# Reading a nanobody interface on a MarR regulator

How can one binder satisfy a surface that mixes charged side chains, nonpolar patches and exposed backbone? Polar groups give up water when buried and need partners in return, while nonpolar groups need a close fit. A nanobody faces this problem on the helices and loops of a MarR family winged helix-turn-helix transcriptional regulator from Methylobacterium. All structures and outcomes here are computed at the interface, not measured.

Target sequence: MKRMTASEPCHCNLIRKAARRVSAIYDQELAGSGLRITQYALLAEIELAGPISITHLAAIMVMERNGLGHTLRLLERDGLLVTVTGNDRRSRTVSLTELGQRRLADLHSRWQRAQRRVEATGLMNAIRQPLASFVARNITVS

Starting nanobody: DVQLQESGGGLVQAGGSLRLSCAASGSVSAIRVMGWWRQAPGKEREFVARINDRGYIDLADSVKGRFTISIDSAENTLALQMNRLKPEDTAVYYCFAYVVIFYWGQGTQVTVSS

Modelled complex:
């Protein structure tokens, strides 16, 4: 069985490890709130989008539709968002409830603390714009 | 990248009107949301208004009925029409654009005298 050499790094594994480290900082600040950063970020995107189809939201989040659907069901169960079925099932839209909007507002200061902690590492100074460009290009192409 | 250039601020008497503009350049086709925040001296930034790429508009309660937000997609220019201005509307007004991150303008001063 071949061993991986130092000259063959896995870019995907590196990015995923970095994402886990960053997520842990946010989840530490959100501890005890009942929301993890992935849920907070999804709610924030829905707030910016207004009522939005699940298909469109999945594209914005760069997520598989099935995985997004699971997360949305959990958040709807908790009363933070609602879905409304349109003329066909593909036109289902999601929007925040008043409770969801209040929950985001209540957690904003915790999110800001995590933002400052990540900024203090210097990581985003080097990578913010390249990452934003890559994510935006991928959405446009797909 | 998106670059934002604000204009239209100034001094106005209470009850008056101003129209702010924000010209966007760069990767403008990727913009999903544009809007305005403001910051009064000694206060935190507060949301004023936003419009998204599907035409949904959201306004802060404190400005509903007095401010109107619009976008000229041909010129990629965001406008904020501010009517019936009050001294508490005095602030630096910042234009923003959201793609996958937020881009901000430099801010324009609005001063409403009593």
């Amino acid at each position: 069985m071949k061993r991986m050499t130092a000259s063959e790094p896995c870019h995907c594994n590196l990015i995923r490890k970095a994402a886990r480290r960053v997520s842990a900082i946010y989840d530490q600040e959100l501890a005890g709130s009942g929301l993890r950063i992935t849920q907070y970020a999804l709610l924030a995107e829905i707030e910016l989008a207004g009522p939005i189809s699940i298909t469109h939201l999945a594209a914005i989040m760069v997520m598989e539709r099935n995985g997004l659907g699971h997360t949305l069901r959990l958040l709807e169960r908790d009363g933070l968002l609602v879905t409304v079925t349109g003329n066909d099932r593909r036109s289902r839209t999601v929007s925040l409830t008043e409770l969801g909007q209040r929950r985001l507002a209540d957690l904003h200061s915790r999110w800001q603390r995590a933002q400052r902690r990540v900024e203090a590492t210097g990581l985003m100074n080097a990578i913010r714009q390249p990452l934003a460009s890559f994510v935006a290009r991928n959405i446009t192409v797909s | 990248d998106v670059q934002l250039q604000e204009s239209g601020g100034g001094l106005v008497q209470a009850g008056g009107s101003l129209r702010l503009s924000c010209a966007a350049s760069g990767s403008v086709s990727a913009i999903r949301v544009m809007g305005w925040w403001r910051q009064a001296p000694g206060k935190e930034r507060e949301f004023v208004a936003r419009i998204n790429d599907r035409g949904y508009i959201d306004l802060a309660d404190s400005v509903k009925g007095r401010f109107t937000i619009s976008i000229d997609s041909a010129e990629n220019t965001l406008a904020l029409q501010m009517n019936r201005l009050k001294p508490e509307d005095t602030a630096v007004y910042y234009c923003f654009a959201y793609v996958v991150i937020f881009y901000w303008g430099q801010g324009t001063q609005v001063t409403v005298s009593s």

Residues are numbered sequentially along each chain, not by an antibody scheme. Each design mutates the reference, the best nanobody so far, which is initially the starting sequence.

## Design 1

Q: Does Y103F give stronger predicted binding than the reference?

A: No, predicted binding weakens. Tyr103, in the binder's CDR3 loop, rests against the target's Gln129 and hydrogen-bonds to it. Phenylalanine lacks the hydroxyl and only grazes Gln129. A new contact between binder Val33 and target Leu48 apparently cannot compensate.

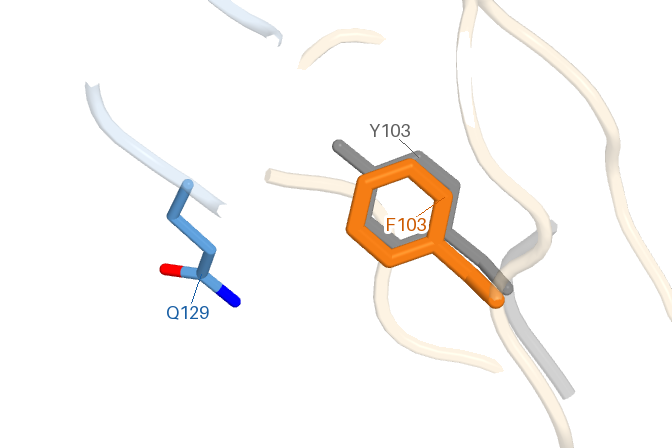
Y103F beside target Gln129, with the old side chain gray, the new one orange and target residues blue. In every panel, a dashed line is a polar contact in that particular model; the text follows the consensus of the predictions, so the two can differ.

## Design 2

Q: Would you expect R50I to loosen the binder's hold?

A: Yes, the predicted hold loosens greatly. Binder Arg50, in CDR2, hydrogen-bonds to the backbone of target Glu47 and lies against Leu48. The mutant cannot be placed reliably, plausibly because isoleucine has neither arginine's reach nor its hydrogen-bond donors.

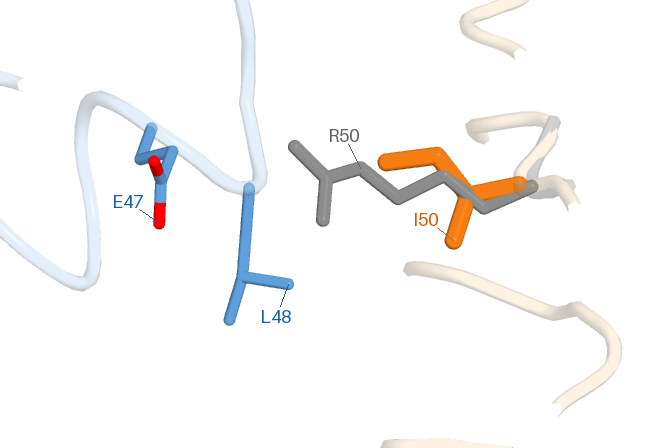
R50I overlaid on the earlier design's pose, with target Glu47 and Leu48.

## Design 3

Q: True or false: the V28T design binds less tightly than the reference.

A: False; predicted binding is roughly equal. Neither valine nor the similarly shaped threonine keeps contact with the target from this CDR1 position, so the added hydroxyl probably has little to affect.

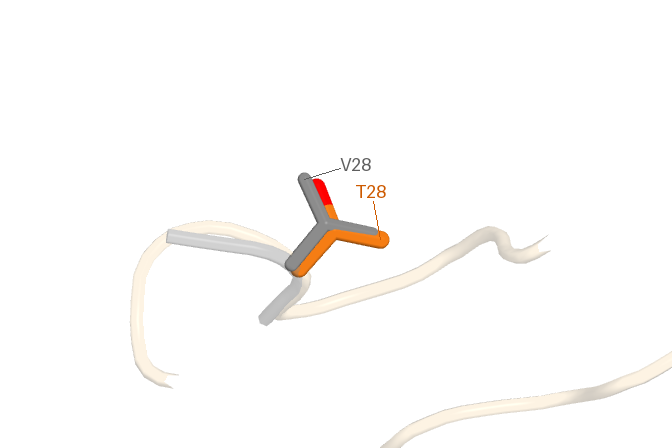
V28T, with no target residue near enough to draw.

## Design 4

Q: Is F102L bad news for binding?

A: No, it is predicted to be neutral. Leucine, like phenylalanine, meets target Leu48 from CDR3. Elsewhere, gains and losses seem to cancel. Binder Val33 reaches target Ala49, and binder Arg50 trades side-chain contact with target Leu48 for hydrogen bonds to the Leu48 and Gly50 backbone. Binder Arg32 loses its salt bridge to target Glu45, and binder Arg54 its bond to target Ala49. The reference stays.

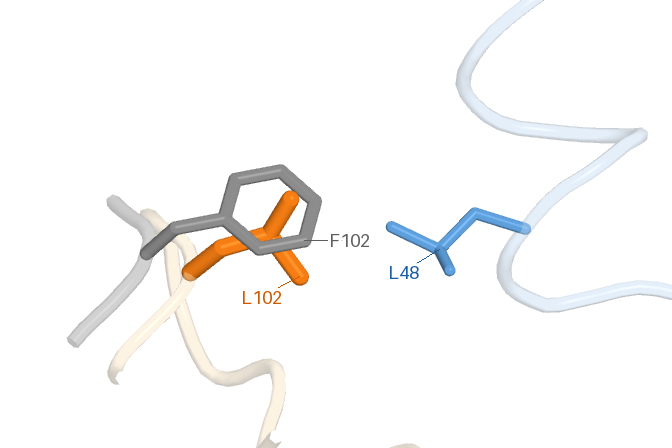
F102L beside target Leu48.

## Design 5

Q: Do V99T and F102Y together strengthen binding?

A: Yes, stronger binding is predicted, and both mutations are carried forward. Each adds a hydroxyl to CDR3, yet contact thins: Thr99 loses valine's faint touch on target Ala136, Tyr102 only brushes target Leu48, and binder Val100 leaves Ala136. Binder Asn52, however, gains a hydrogen bond to the Leu48 backbone. The benefit may be indirect, and neither mutation can be credited alone.

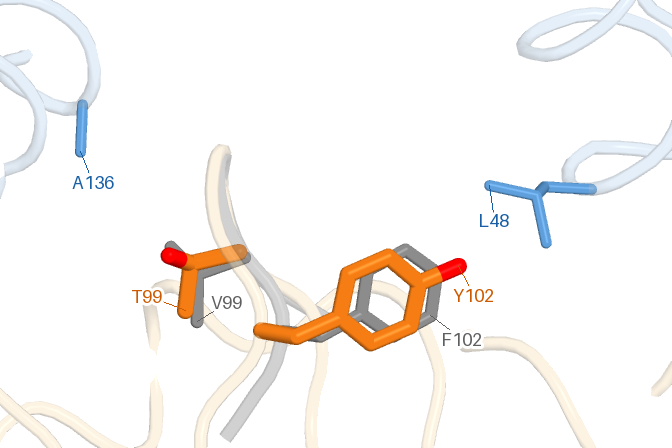
V99T and F102Y, with target Leu48 and Ala136.

## Design 6

Q: Would you expect I101D to loosen the binder's hold?

A: Yes, the modelled hold is much looser. Binder Ile101, in CDR3, nestles against target Arg128 and Ala132. Aspartate swaps that fit for a salt bridge to Arg128, while the hydrogen bonds from binder Asn52 to target Leu48 and binder Tyr103 to target Gln129 disappear. The charge pair probably cannot repay the lost nonpolar contact and the cost of stripping water from a carboxylate.

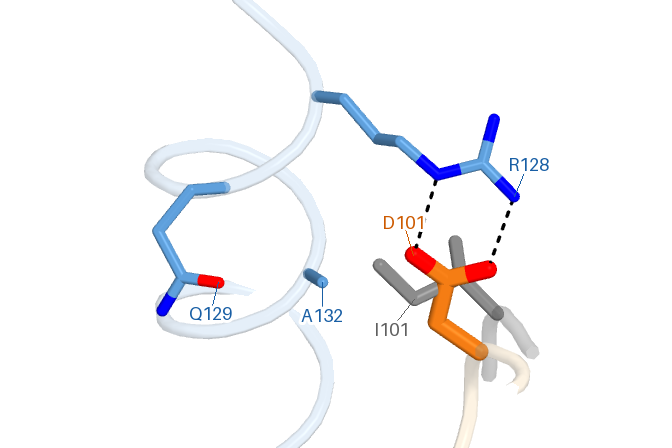
I101D among target Arg128, Gln129 and Ala132.

## Design 7

Q: True or false: the A30V design binds less tightly than the reference.

A: False; computed binding is about the same. In CDR1, alanine only skims target Ala136. The larger valine settles against it, and binder Val100 regains contact there too. The added contact brings no clear benefit, so the mutation is not kept.

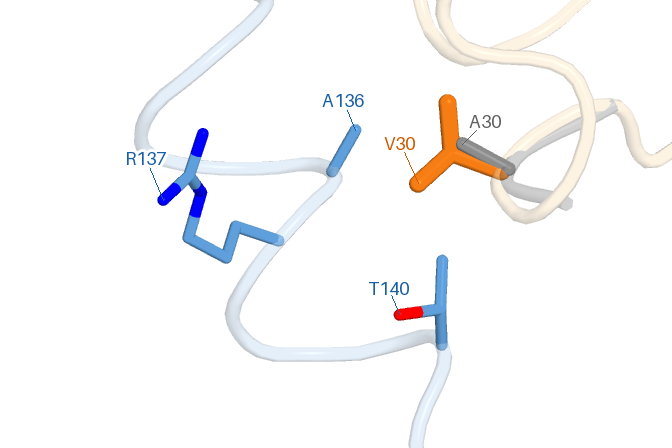
A30V near target Ala136, Arg137 and Thr140.

## Design 8

Q: Does D58V spell trouble for binding?

A: No, predicted binding rises, and this design becomes the reference. Neither aspartate nor valine stays in contact with the target from this CDR2 position. Nearby, binder Arg50 recovers the hydrogen bond to the target's Glu47 backbone seen in the starting design. Removing the acid may free Arg50 or ease repulsion from Glu47, though the contacts establish neither.

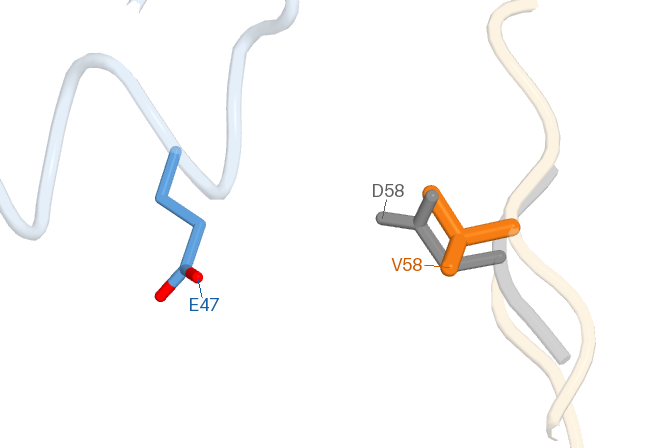
D58V near target Glu47.

## Design 9

Q: Do R32P and Y103D together improve on the reference's binding?

A: No, predicted binding weakens sharply. Pro32, in CDR1, keeps arginine's contact with target Ile60 but cannot form its salt bridge to Glu45. Asp103 loses tyrosine's hydrogen bond to target Gln129. The binder shifts, and despite some new contacts, its Arg54 loses its bonds to the target's Ala49 and Pro51 backbone. Either mutation could be responsible.

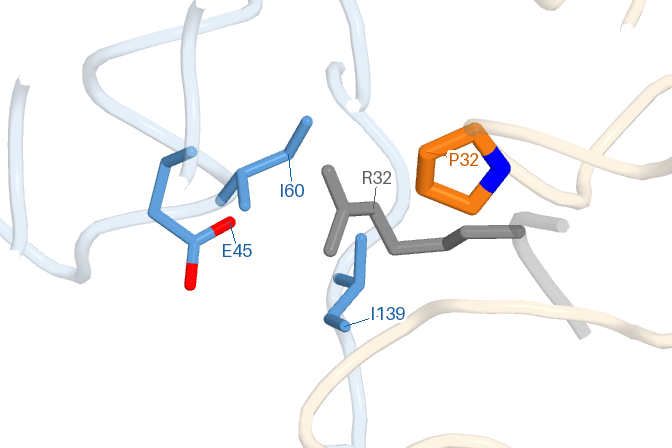
R32P, with target Glu45, Ile60 and Ile139.

## Design 10

Q: Would you expect Y56E to loosen the binder's hold?

A: Yes, a far looser hold is predicted. Binder Tyr56, in CDR2, lies over the target's loop at Gly50 and Pro51. With glutamate, no dependable binding arrangement emerges. Aromatic rings stack well on proline, and a flexible acid is probably a poor substitute.

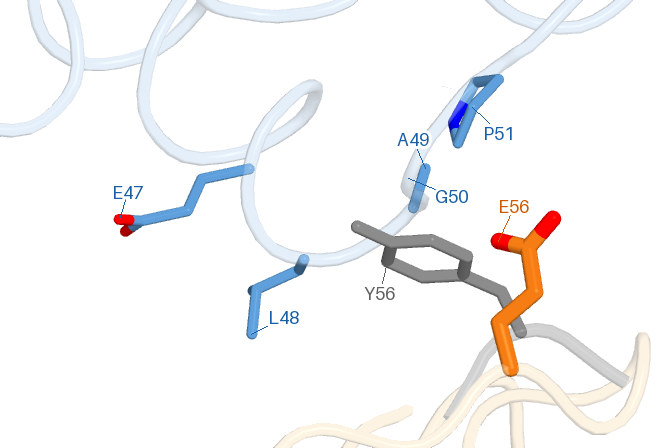
Y56E beside the target stretch from Glu47 to Pro51.

## Design 11

Q: True or false: the design with Y102K and Y103R binds less tightly than the reference.

A: True, it is predicted to bind far less tightly. Binder Tyr102 brushes target Leu48, and binder Tyr103 hydrogen-bonds to target Gln129. With both rings replaced by flexible, positive side chains, the binder's position becomes uncertain. Lost shape or added charge could be the cause, at either position.

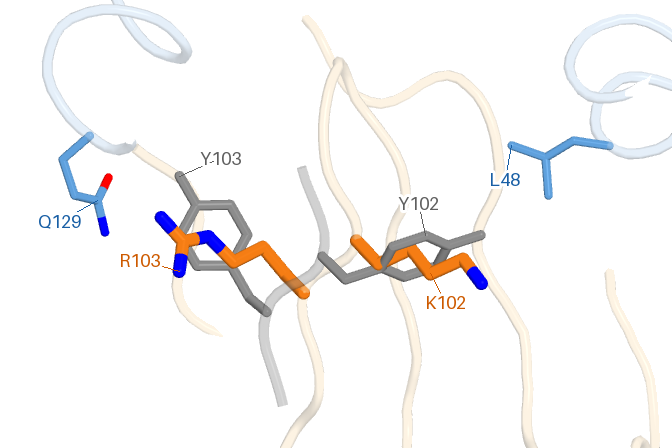
Y102K and Y103R, with target Leu48 and Gln129.

## Design 12

Q: Is combining V33I with Y56D bad news for binding?

A: Yes, predicted binding suffers badly, and no trustworthy complex emerges. Isoleucine enlarges binder Val33, which touches target Leu48 from CDR1, while aspartate removes the ring covering target Gly50 and Pro51. Y56E makes the lost ring a suspect, but this pair cannot separate the effects.

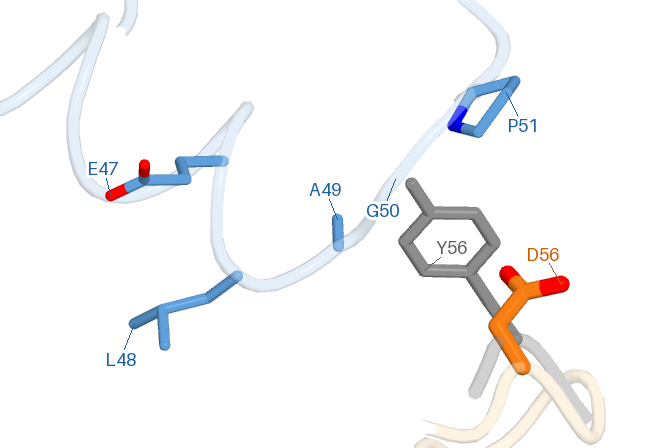
Y56D alongside target residues Glu47 through Pro51.

## Design 13

Q: Do N52F and Y56P together bring about stronger binding?

A: No, computed binding is far weaker, with no reliable placement. Binder Asn52, in CDR2, hydrogen-bonds to the backbone of target Leu48 and Ala49, which a phenylalanine side chain cannot do. Proline removes the ring over target Gly50 and Pro51 and may distort CDR2. Either change could suffice.

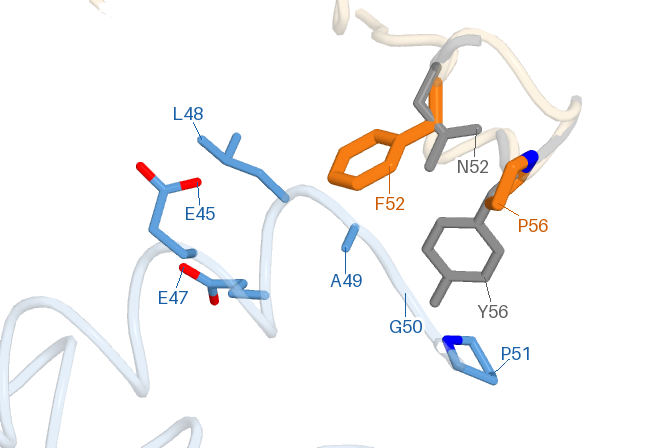
N52F and Y56P overlaid on the earlier design's pose, with target Glu45 and Glu47 through Pro51.

## Design 14

Q: Would you expect Y56D alone to loosen the binder's hold?

A: Yes, the predicted hold loosens greatly. Aspartate loses tyrosine's contact with target Gly50 and Pro51, and binder Asn52 loses its bond to the target's Leu48 backbone. V33I is therefore not needed to explain Design 12. Every replacement tried at binder position 56 removes the aromatic face, the likeliest common cause.

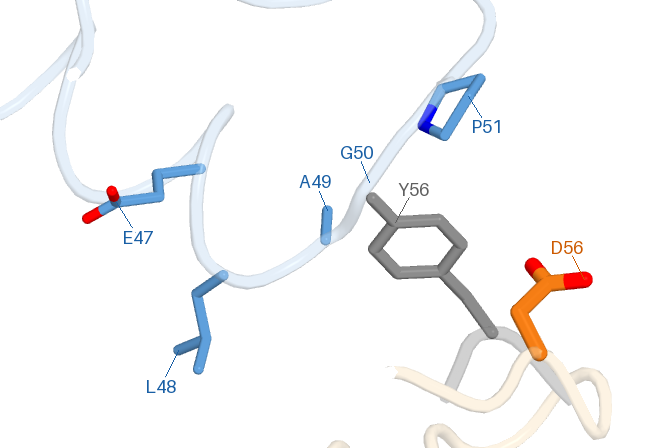
Y56D as a single mutation, near target Glu47 through Pro51.

## Design 15

Q: True or false: the design with Y98E and I101W binds less tightly than the reference.

A: True, modelled binding is much weaker, and the arrangement is uncertain. Binder Tyr98, in CDR3, hydrogen-bonds to target Glu45 and presses against both it and Leu48. Glutamate would set one acid against another. Tryptophan may be too bulky for isoleucine's place against target Arg128 and Ala132. The two effects cannot be separated.

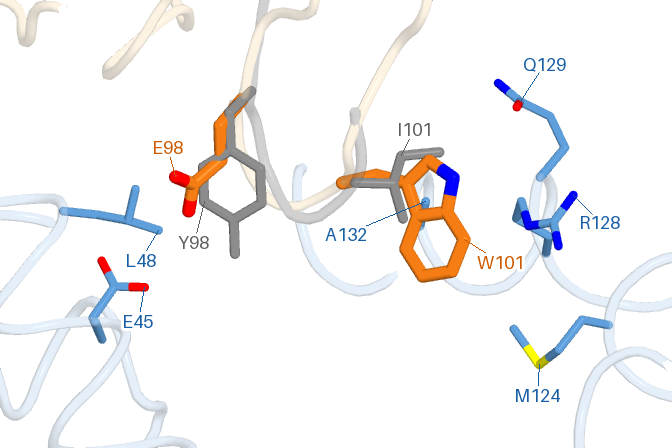
Y98E and I101W, with target residues including Glu45, Leu48, Arg128 and Ala132.

## Design 16

Q: Does N52W hurt binding?

A: Yes, predicted binding falls steeply, and the binder has no well-defined placement. Asparagine's compact amide bonds to the backbone of target Leu48 and Ala49. Tryptophan, like the phenylalanine tried earlier, probably crowds this spot and cannot reproduce those bonds.

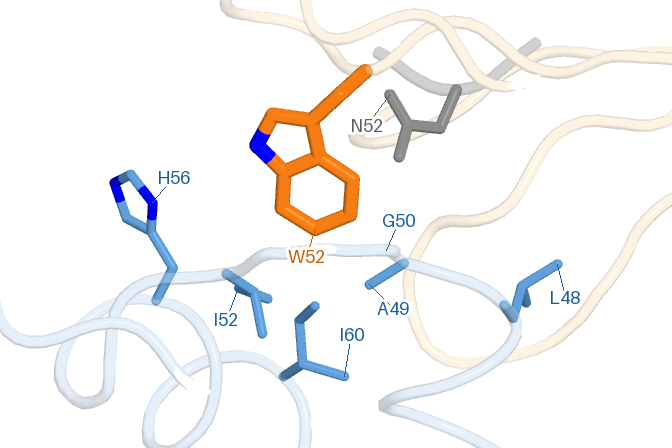
N52W near target Leu48, Ala49, Gly50, Ile52, His56 and Ile60.

## What this target wants from a binder

The best overall is Design 8, carrying D58V, V99T and F102Y. It is predicted to bind far better than the starting nanobody, and its interface is modelled with confidence.

Final nanobody: DVQLQESGGGLVQAGGSLRLSCAASGSVSAIRVMGWWRQAPGKEREFVARINDRGYIVLADSVKGRFTISIDSAENTLALQMNRLKPEDTAVYYCFAYTVIYYWGQGTQVTVSS

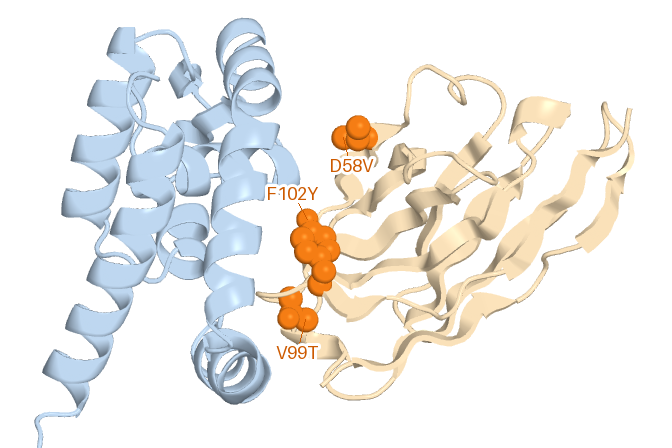
The final complex, with the target pale blue, the binder pale orange and the mutated side chains as orange spheres.

The predictions favor a CDR2 that hydrogen-bonds to the target's backbone from Glu47 to Pro51, using the binder's long Arg50, compact Asn52 and Arg54 (never mutated here). They also favor an aromatic ring at binder position 56, over target Gly50 and Pro51.

On the target's other contacted helix, they favor nonpolar binder Ile101 against Arg128 and Ala132, and binder Tyr103 with its hydroxyl available to Gln129. Binder Val100 covers target Ala132 and Val135, and binder Arg32 and Tyr98 engage target Glu45, though none of these three was changed alone.

The gains come from positions with little direct contact: valine in place of aspartate at binder position 58, and Thr99 with Tyr102 as a pair. The predictions argue against acids at binder positions 56 and 101, bulky rings at 52, and stripping the polar groups from 50 or 103.